The target was the cystatin domain of cysteine proteinase inhibitor 1 from Oryza sativa subsp. japonica.

Target sequence: GGVEPVGNENDLHLVDLARFAVTEHNKKANSLLEFEKLVSVKQQVVAGTLYYFTIEVKEGDAKKLYEAKVWEKPWMDFKELQEFKPVD

Starting antibody Fv, with heavy (HC) and light (LC) chains each numbered sequentially: VH: EVQLVQSGAEVKKPGESLKISCKGSGYSFTEYLTGWVRQMPGKGLEWMGDILPELDLTYYSEKFKVQVTISADKSISTAYLQWSSLKASDTAMYYCARSSGETGGVLDYWGQGTLVTVSS VL: DIVMTQTPLSLSVTPGQPASISCRSSQSLLNRYGKNALHWYLQKPGQSPQLLIYEASKRYEGVPDRFSGSGSGTDFTLKISRVEAEDVGVYYCMQIRRLPLTFGQGTKVEIK

Modelled complex:
Amino acid sequence: GGVEPVGNENDLHLVDLARFAVTEHNKKANSLLEFEKLVSVKQQVVAGTLYYFTIEVKEGDAKKLYEAKVWEKPWMDFKELQEFKPVD
Amino acid sequence: EVQLVQSGAEVKKPGESLKISCKGSGYSFTEYLTGWVRQMPGKGLEWMGDILPELDLTYYSEKFKVQVTISADKSISTAYLQWSSLKASDTAMYYCARSSGETGGVLDYWGQGTLVTVSS
Amino acid sequence: DIVMTQTPLSLSVTPGQPASISCRSSQSLLNRYGKNALHWYLQKPGQSPQLLIYEASKRYEGVPDRFSGSGSGTDFTLKISRVEAEDVGVYYCMQIRRLPLTFGQGTKVEIK
Repeated sequence: GGVEPVGNENDLHLVDLARFAVTEHNKKANSLLEFEKLVSVKQQVVAGTLYYFTIEVKEGDAKKLYEAKVWEKPWMDFKELQEFKPVD
Repeated sequence: EVQLVQSGAEVKKPGESLKISCKGSGYSFTEYLTGWVRQMPGKGLEWMGDILPELDLTYYSEKFKVQVTISADKSISTAYLQWSSLKASDTAMYYCARSSGETGGVLDYWGQGTLVTVSS
Repeated sequence: DIVMTQTPLSLSVTPGQPASISCRSSQSLLNRYGKNALHWYLQKPGQSPQLLIYEASKRYEGVPDRFSGSGSGTDFTLKISRVEAEDVGVYYCMQIRRLPLTFGQGTKVEIK
């Protein structure tokens, strides 16, 4: 299916996936970003769901926006970070 | 109507390469996982791995990870299973099957199978 | 890997009589949504496997109601209330809870 807005940035599961994206990025890039807020979510329904998050993080004293793609296959508790990049 | 149609039976010698195909129709092929399942003569079913063509992502069972390559051509809705050097122990029936999130990731449609015989 | 164990491995049934097949997993198949990632397939002689039951207890479209599935966690059962000639073949349970996906050994059902 196409990429569609989700509209529930307070959903606990979606927030947990967004936290996972920041944690996974920190491990891969050896960085210390702190999750602050899930700003927006879009999704693409495939075998599972590909989520497109916009995440506010804290790096030092600065707040920054990042985009993340997370693929989830919920029937097997599978999640994987596909992409993590700054918004500007 | 959802269909998966596999390429025909193969008779090969050890050391030869082989690429078998699985063409999906009647559904949005690239948005579903297509998996490969081996059945050795007289034996049960073994999952080998799968591919999600939309994202170009493949996963392999550890047992098969270095023995086969799974790929897809999105333009013709076809998945492939490929060996660079066949062994007699690769003699088996090979099935492809579709998986979707709508049925909890279950393999709901299967191809007819491709019999691969590898002998001297 | 999750090991799937089926019993019996072979079953000979008089037509019209019930059959019961057990499937046991080495780990719980219950996912975080409360669904069991356990499915049942029938492979009739000379044919591809076909889906019978998904999520432990849900009959797939077109499957006769004499087939039923039950169980949760690690212990699952497939029942055929009245075996017919067309039910002959090998029955497999399969888990999709964790990679790699794994099947039970199969249970061959024959008519006596």

All structures and binding outcomes were computed, not measured.

The first candidate combined HC L52Y, LC Y33L and LC L99W. The original residues lay against target V46/W71, P74 and M76, respectively. This variant was predicted to bind about as well as the starting design, which was kept. The replacements retained those partners and HC Y52 added target A47, suggesting that these hydrophobic contacts accepted either leucine or an aromatic ring.

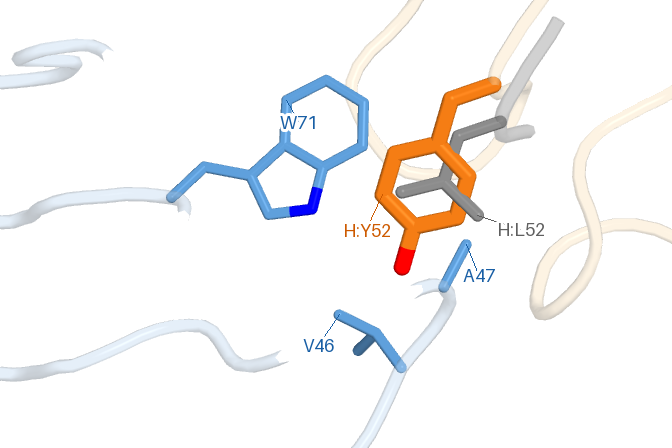
HC L52Y with target V46, A47 and W71, showing the old side chain in gray, the new in orange and target residues in blue. Each close-up shows one of several predicted models, with close polar atoms joined by dashes; the text counts only contacts that most of the models share.

LC L101Y replaced a CDR-L3 leucine that grazed target M76. Predicted binding went down. The tyrosine packed against target M76 and hydrogen-bonded to W75, while HC E31 lost its packing with target V46. The added contacts did not explain the decline.

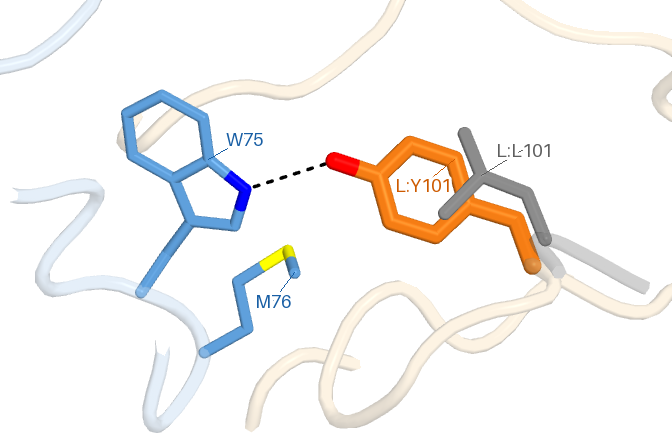
LC L101Y with target W75 and M76.

HC L57W, HC G105I and LC R97N came together. HC L57 had rested on target W71 and Q82, HC G105 had brushed target W75, and LC R97 had hydrogen-bonded to the target M76 backbone. The variant bound far worse, according to the prediction. No reliable complex was obtained, leaving the cause unresolved.

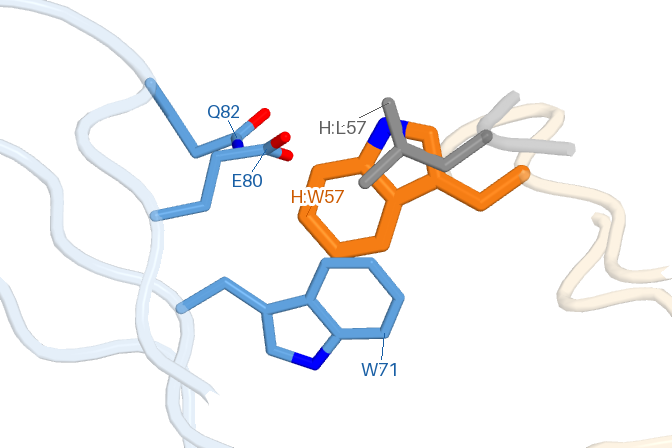
HC L57W with target W71, E80 and Q82.

Another candidate carried HC E31S, LC R32S and LC I96T. HC E31 had touched target V46 and hydrogen-bonded to the G1 and A47 backbones, while LC R32 and I96 had engaged target H13 and W75, respectively. Computed affinity was flat. HC S31 kept both hydrogen bonds, LC S32 bonded to target D77 instead, and LC T96 only skimmed target W75 and M76. Small polar residues apparently sufficed.

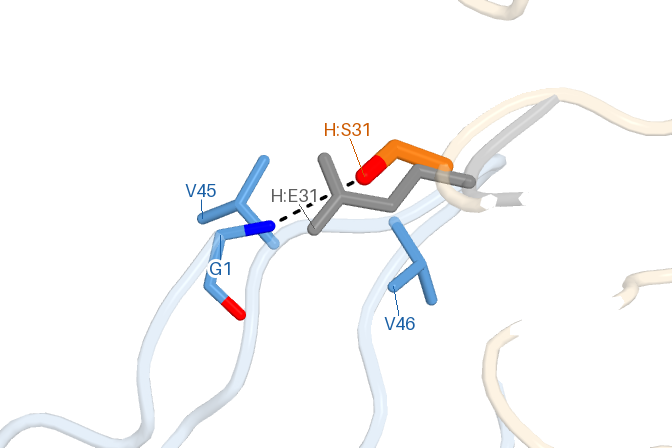
HC E31S with target G1, V45 and V46.

HC L52V and HC S99I altered a CDR-H2 leucine lying on target V46 and W71 and a CDR-H3 serine just reaching target A47. With both introduced, predicted affinity fell. HC V52 kept only target W71, and HC I99 found no consistent partner. Valine may have lacked the reach of leucine or tyrosine, although neither mutation was isolated.

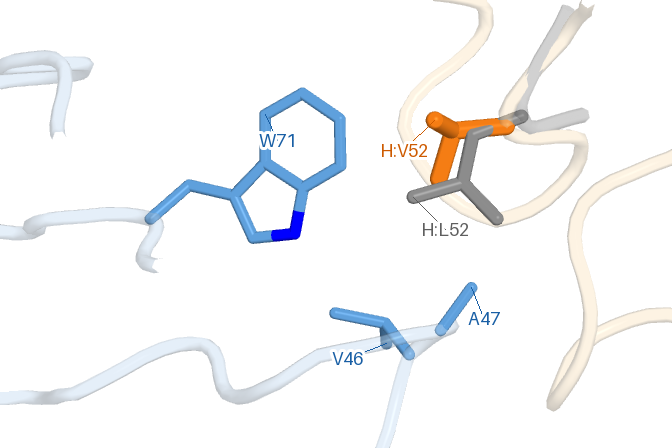
HC L52V with target V46, A47 and W71.

HC E31D, HC L33Y and LC R32S changed residues contacting target G1/V46/A47, A47/W71 and H13, respectively. In their presence, modelled binding appeared greatly diminished, and the binder could not be placed reliably. Since LC R32S had been tolerated earlier, the CDR-H1 mutations were the likelier cause.

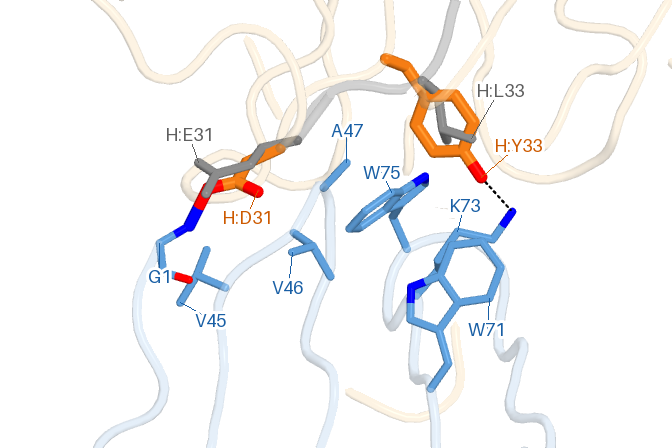
HC E31D and L33Y with target residues including G1, V46, A47 and W71.

HC S99Y alone enlarged the serine bordering target A47. The candidate was predicted to be about as effective as the best design so far, still the starting one. Like isoleucine, tyrosine made no lasting target contact, suggesting that this position contributed little directly.

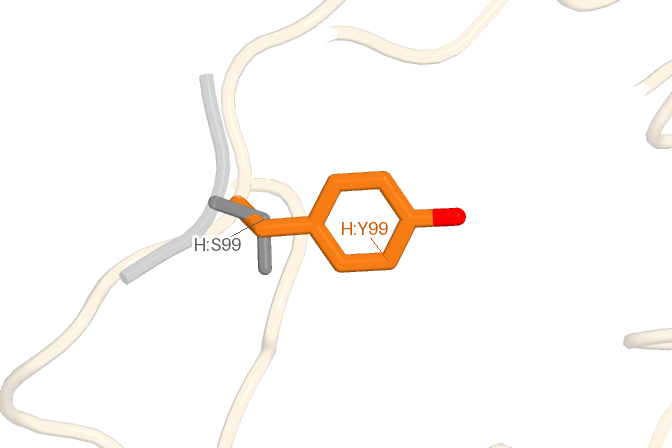
HC S99Y, with no target residue near enough to draw.

HC E31F and LC R97H replaced the glutamate beside target G1, V46 and A47 and the arginine bonded to the target M76 backbone. Predicted binding stayed level. HC F31 lay against target G1 and V46 and kept the A47 backbone bond, while LC H97 bonded backbone to backbone with target D77. Such bonds need no particular side chain, perhaps explaining the tolerance.

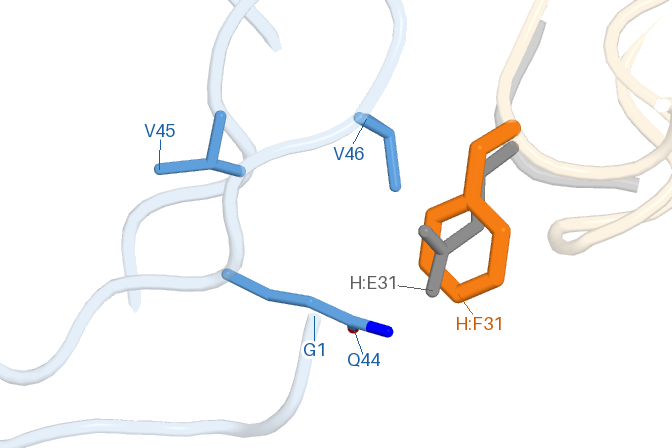
HC E31F with target G1, Q44, V45 and V46.

LC Y33R exchanged a CDR-L1 tyrosine resting on target P74. The variant bound slightly better in the prediction and became the best design so far. Arginine preserved that packing, and neighbouring LC R32 gained a salt bridge to target D77. Added positive charge plausibly suited a surface bearing target E72 and D77.

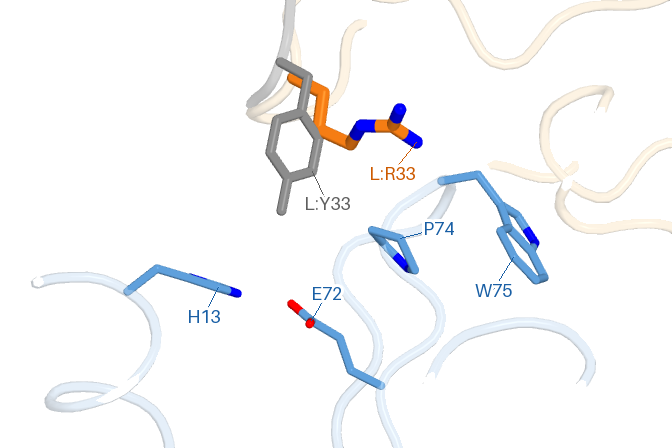
LC Y33R with target H13, E72, P74 and W75.

On that background, HC E31D and HC L33F altered the residues facing target G1/V46/A47 and A47/W71. Computed affinity dropped. HC D31 kept its hydrogen bonds but left target V46, and HC F33 added target K73. HC L55, L57 and Y59 lost packing with target L50, Q82 and F78, respectively, so a shift in CDR-H2 may have outweighed the gains.

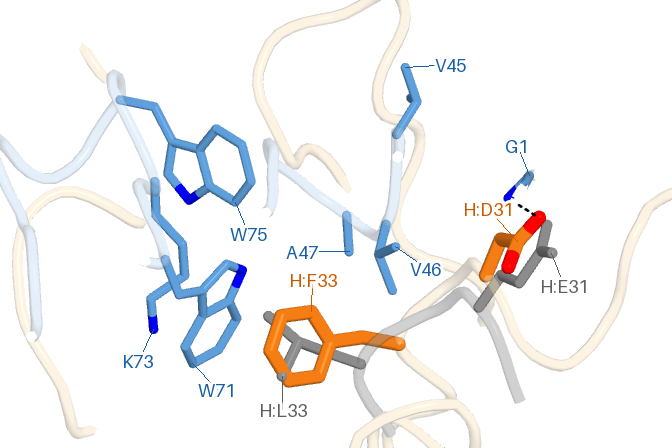
HC E31D and L33F with target residues including V46, A47, W71 and K73.

HC L33Y and HC G104I replaced the leucine on target A47 and W71 and a CDR-H3 glycine grazing target W75. With these introduced, predicted affinity fell sharply, and no dependable binding geometry emerged. Both candidates containing HC L33Y had behaved this way, hinting that its hydroxyl fitted poorly, though it was never tested alone.

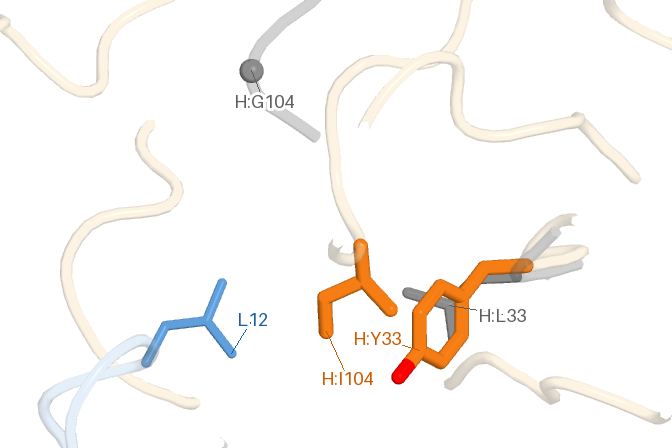
HC L33Y and G104I with target L12, the old binder overlaid on the new pose.

HC G104W and LC R32K changed the same glycine and the arginine salt-bridged to target D77. In their presence, modelled binding appeared slightly diminished. HC W104 met target P74 and W75, and LC R33 paired with target E72. However, LC K32 touched target D77 without the salt bridge, and HC Y59 lost target W71, F78 and E80. Either loss might have contributed.

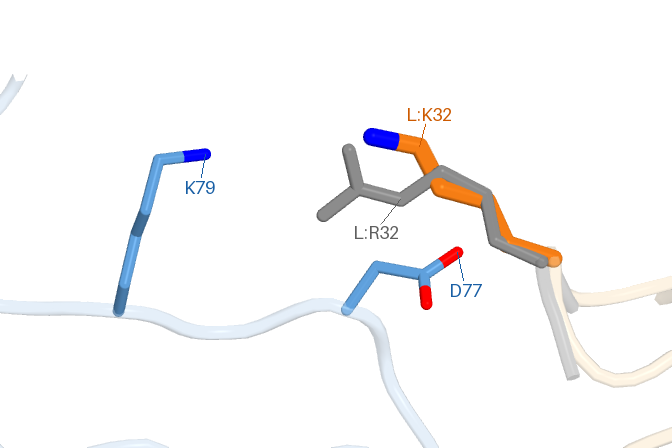
LC R32K with target D77 and K79.

HC G105I, LC I96M and LC L99Q were combined. HC G105 had skimmed target W75, LC I96 had packed against it, and LC L99 had lain on target M76 and F78. The candidate was predicted to roughly match the best design so far, which was retained. LC Q99 kept target M76 and hydrogen-bonded to K73, LC M96 made only marginal contact, and HC I105 had no stable partner. New contacts elsewhere in CDR-H3 possibly offset the lost packing.

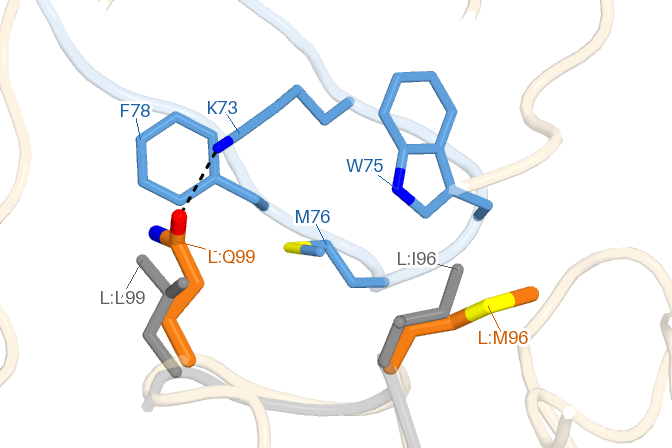
LC L99Q and I96M with target K73, W75, M76 and F78.

HC E54F, HC L57K and LC I96T replaced residues lying against target V46, W71/Q82 and W75, respectively. Predicted binding went up greatly, and all three were carried forward. HC F54 covered target Q44, V46 and L50, while HC K57 kept target W71 and formed a salt bridge with E80. LC T96 made only glancing contact, and LC R98 paired with target D77. A ring on the hydrophobic patch and a cation beside the acid probably helped, but their contributions were not separated.

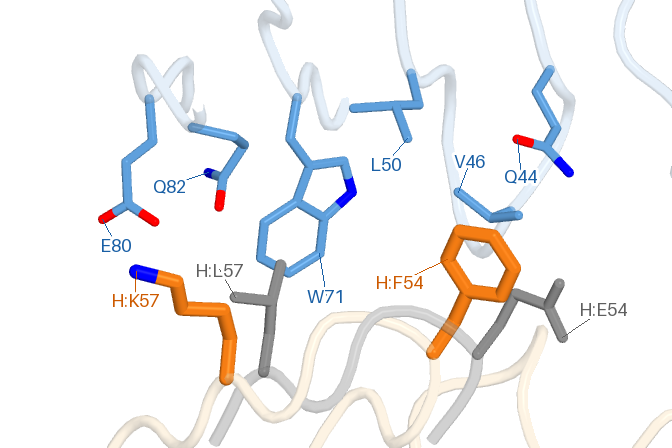
HC E54F and L57K with target Q44, V46, L50, W71, E80 and Q82.

HC E31I and LC L99M changed the residues touching target G1/V46/A47 and M76. The variant was expected to bind about equally and was not adopted. HC I31 lost the hydrogen bond to target G1 but kept its other partners, and LC M99 stayed on target M76. That bond therefore seemed dispensable.

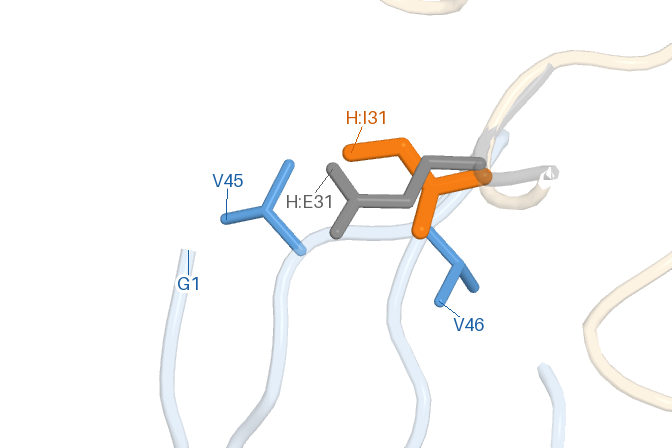
HC E31I with target G1, V45 and V46.

HC L33F and HC V106A altered the leucine on target A47 and W71 and a CDR-H3 valine lacking any consistent target contact. Computed affinity rose, and both were kept. HC F33 again added target K73, HC L52 gained target V46 and A47, and HC K57 hydrogen-bonded to target Q82 while leaving W71. HC A106 remained without a steady partner. The contrast with the earlier HC L33F candidate could have reflected the retained HC E31, the mutations adopted since, or room made by alanine.

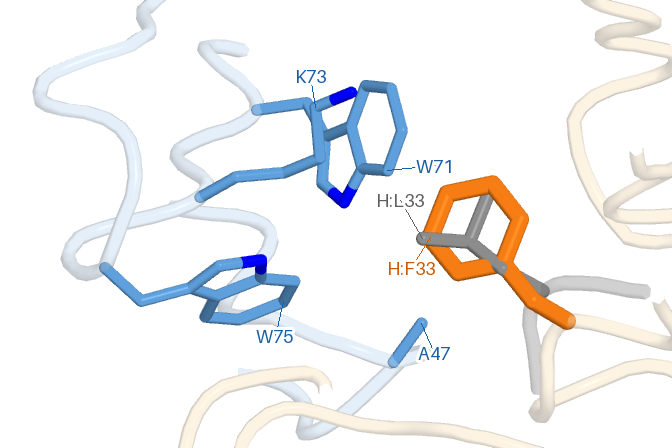
HC L33F with target A47, W71, K73 and W75.

This candidate was the best overall and was predicted to bind far better than the start. It carried HC L33F, E54F, L57K and V106A with LC Y33R and I96T.

Final sequence: VH: EVQLVQSGAEVKKPGESLKISCKGSGYSFTEYFTGWVRQMPGKGLEWMGDILPFLDKTYYSEKFKVQVTISADKSISTAYLQWSSLKASDTAMYYCARSSGETGGALDYWGQGTLVTVSS VL: DIVMTQTPLSLSVTPGQPASISCRSSQSLLNRRGKNALHWYLQKPGQSPQLLIYEASKRYEGVPDRFSGSGSGTDFTLKISRVEAEDVGVYYCMQTRRLPLTFGQGTKVEIK

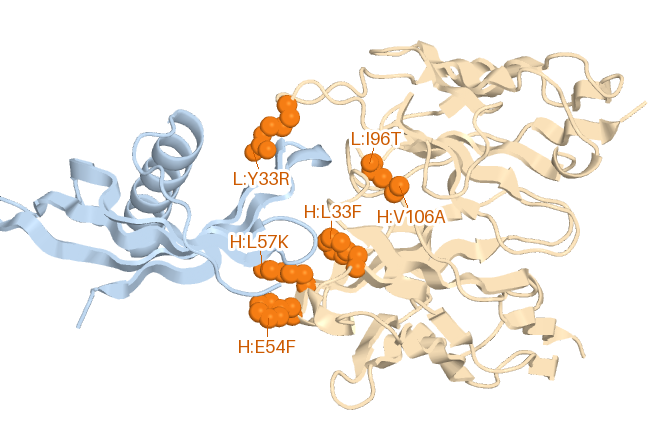
The final complex, with the target pale blue, the binder pale orange and side chains differing from the start as orange spheres.

Overall, the predictions favored hydrophobic side chains over target V46, A47 and W71, supplied by HC F33, L52, F54 and L55. They favored positive charge beside the target's acids, with HC K57 at target E80, LC R33 at target E72, and LC R32 and R97 at target D77. HC position 31 held target A47 through its backbone and accepted serine, phenylalanine or isoleucine, while LC position 99 met target M76 with varied side chains. The predictions disfavored LC L101Y and candidates containing HC L33Y, HC E31D or HC L52V, as well as those combining HC L57W with LC R97N or, slightly, HC G104W with LC R32K. Most of these preferences were inferred from combined mutations, and extra contacts alone did not ensure better predicted binding.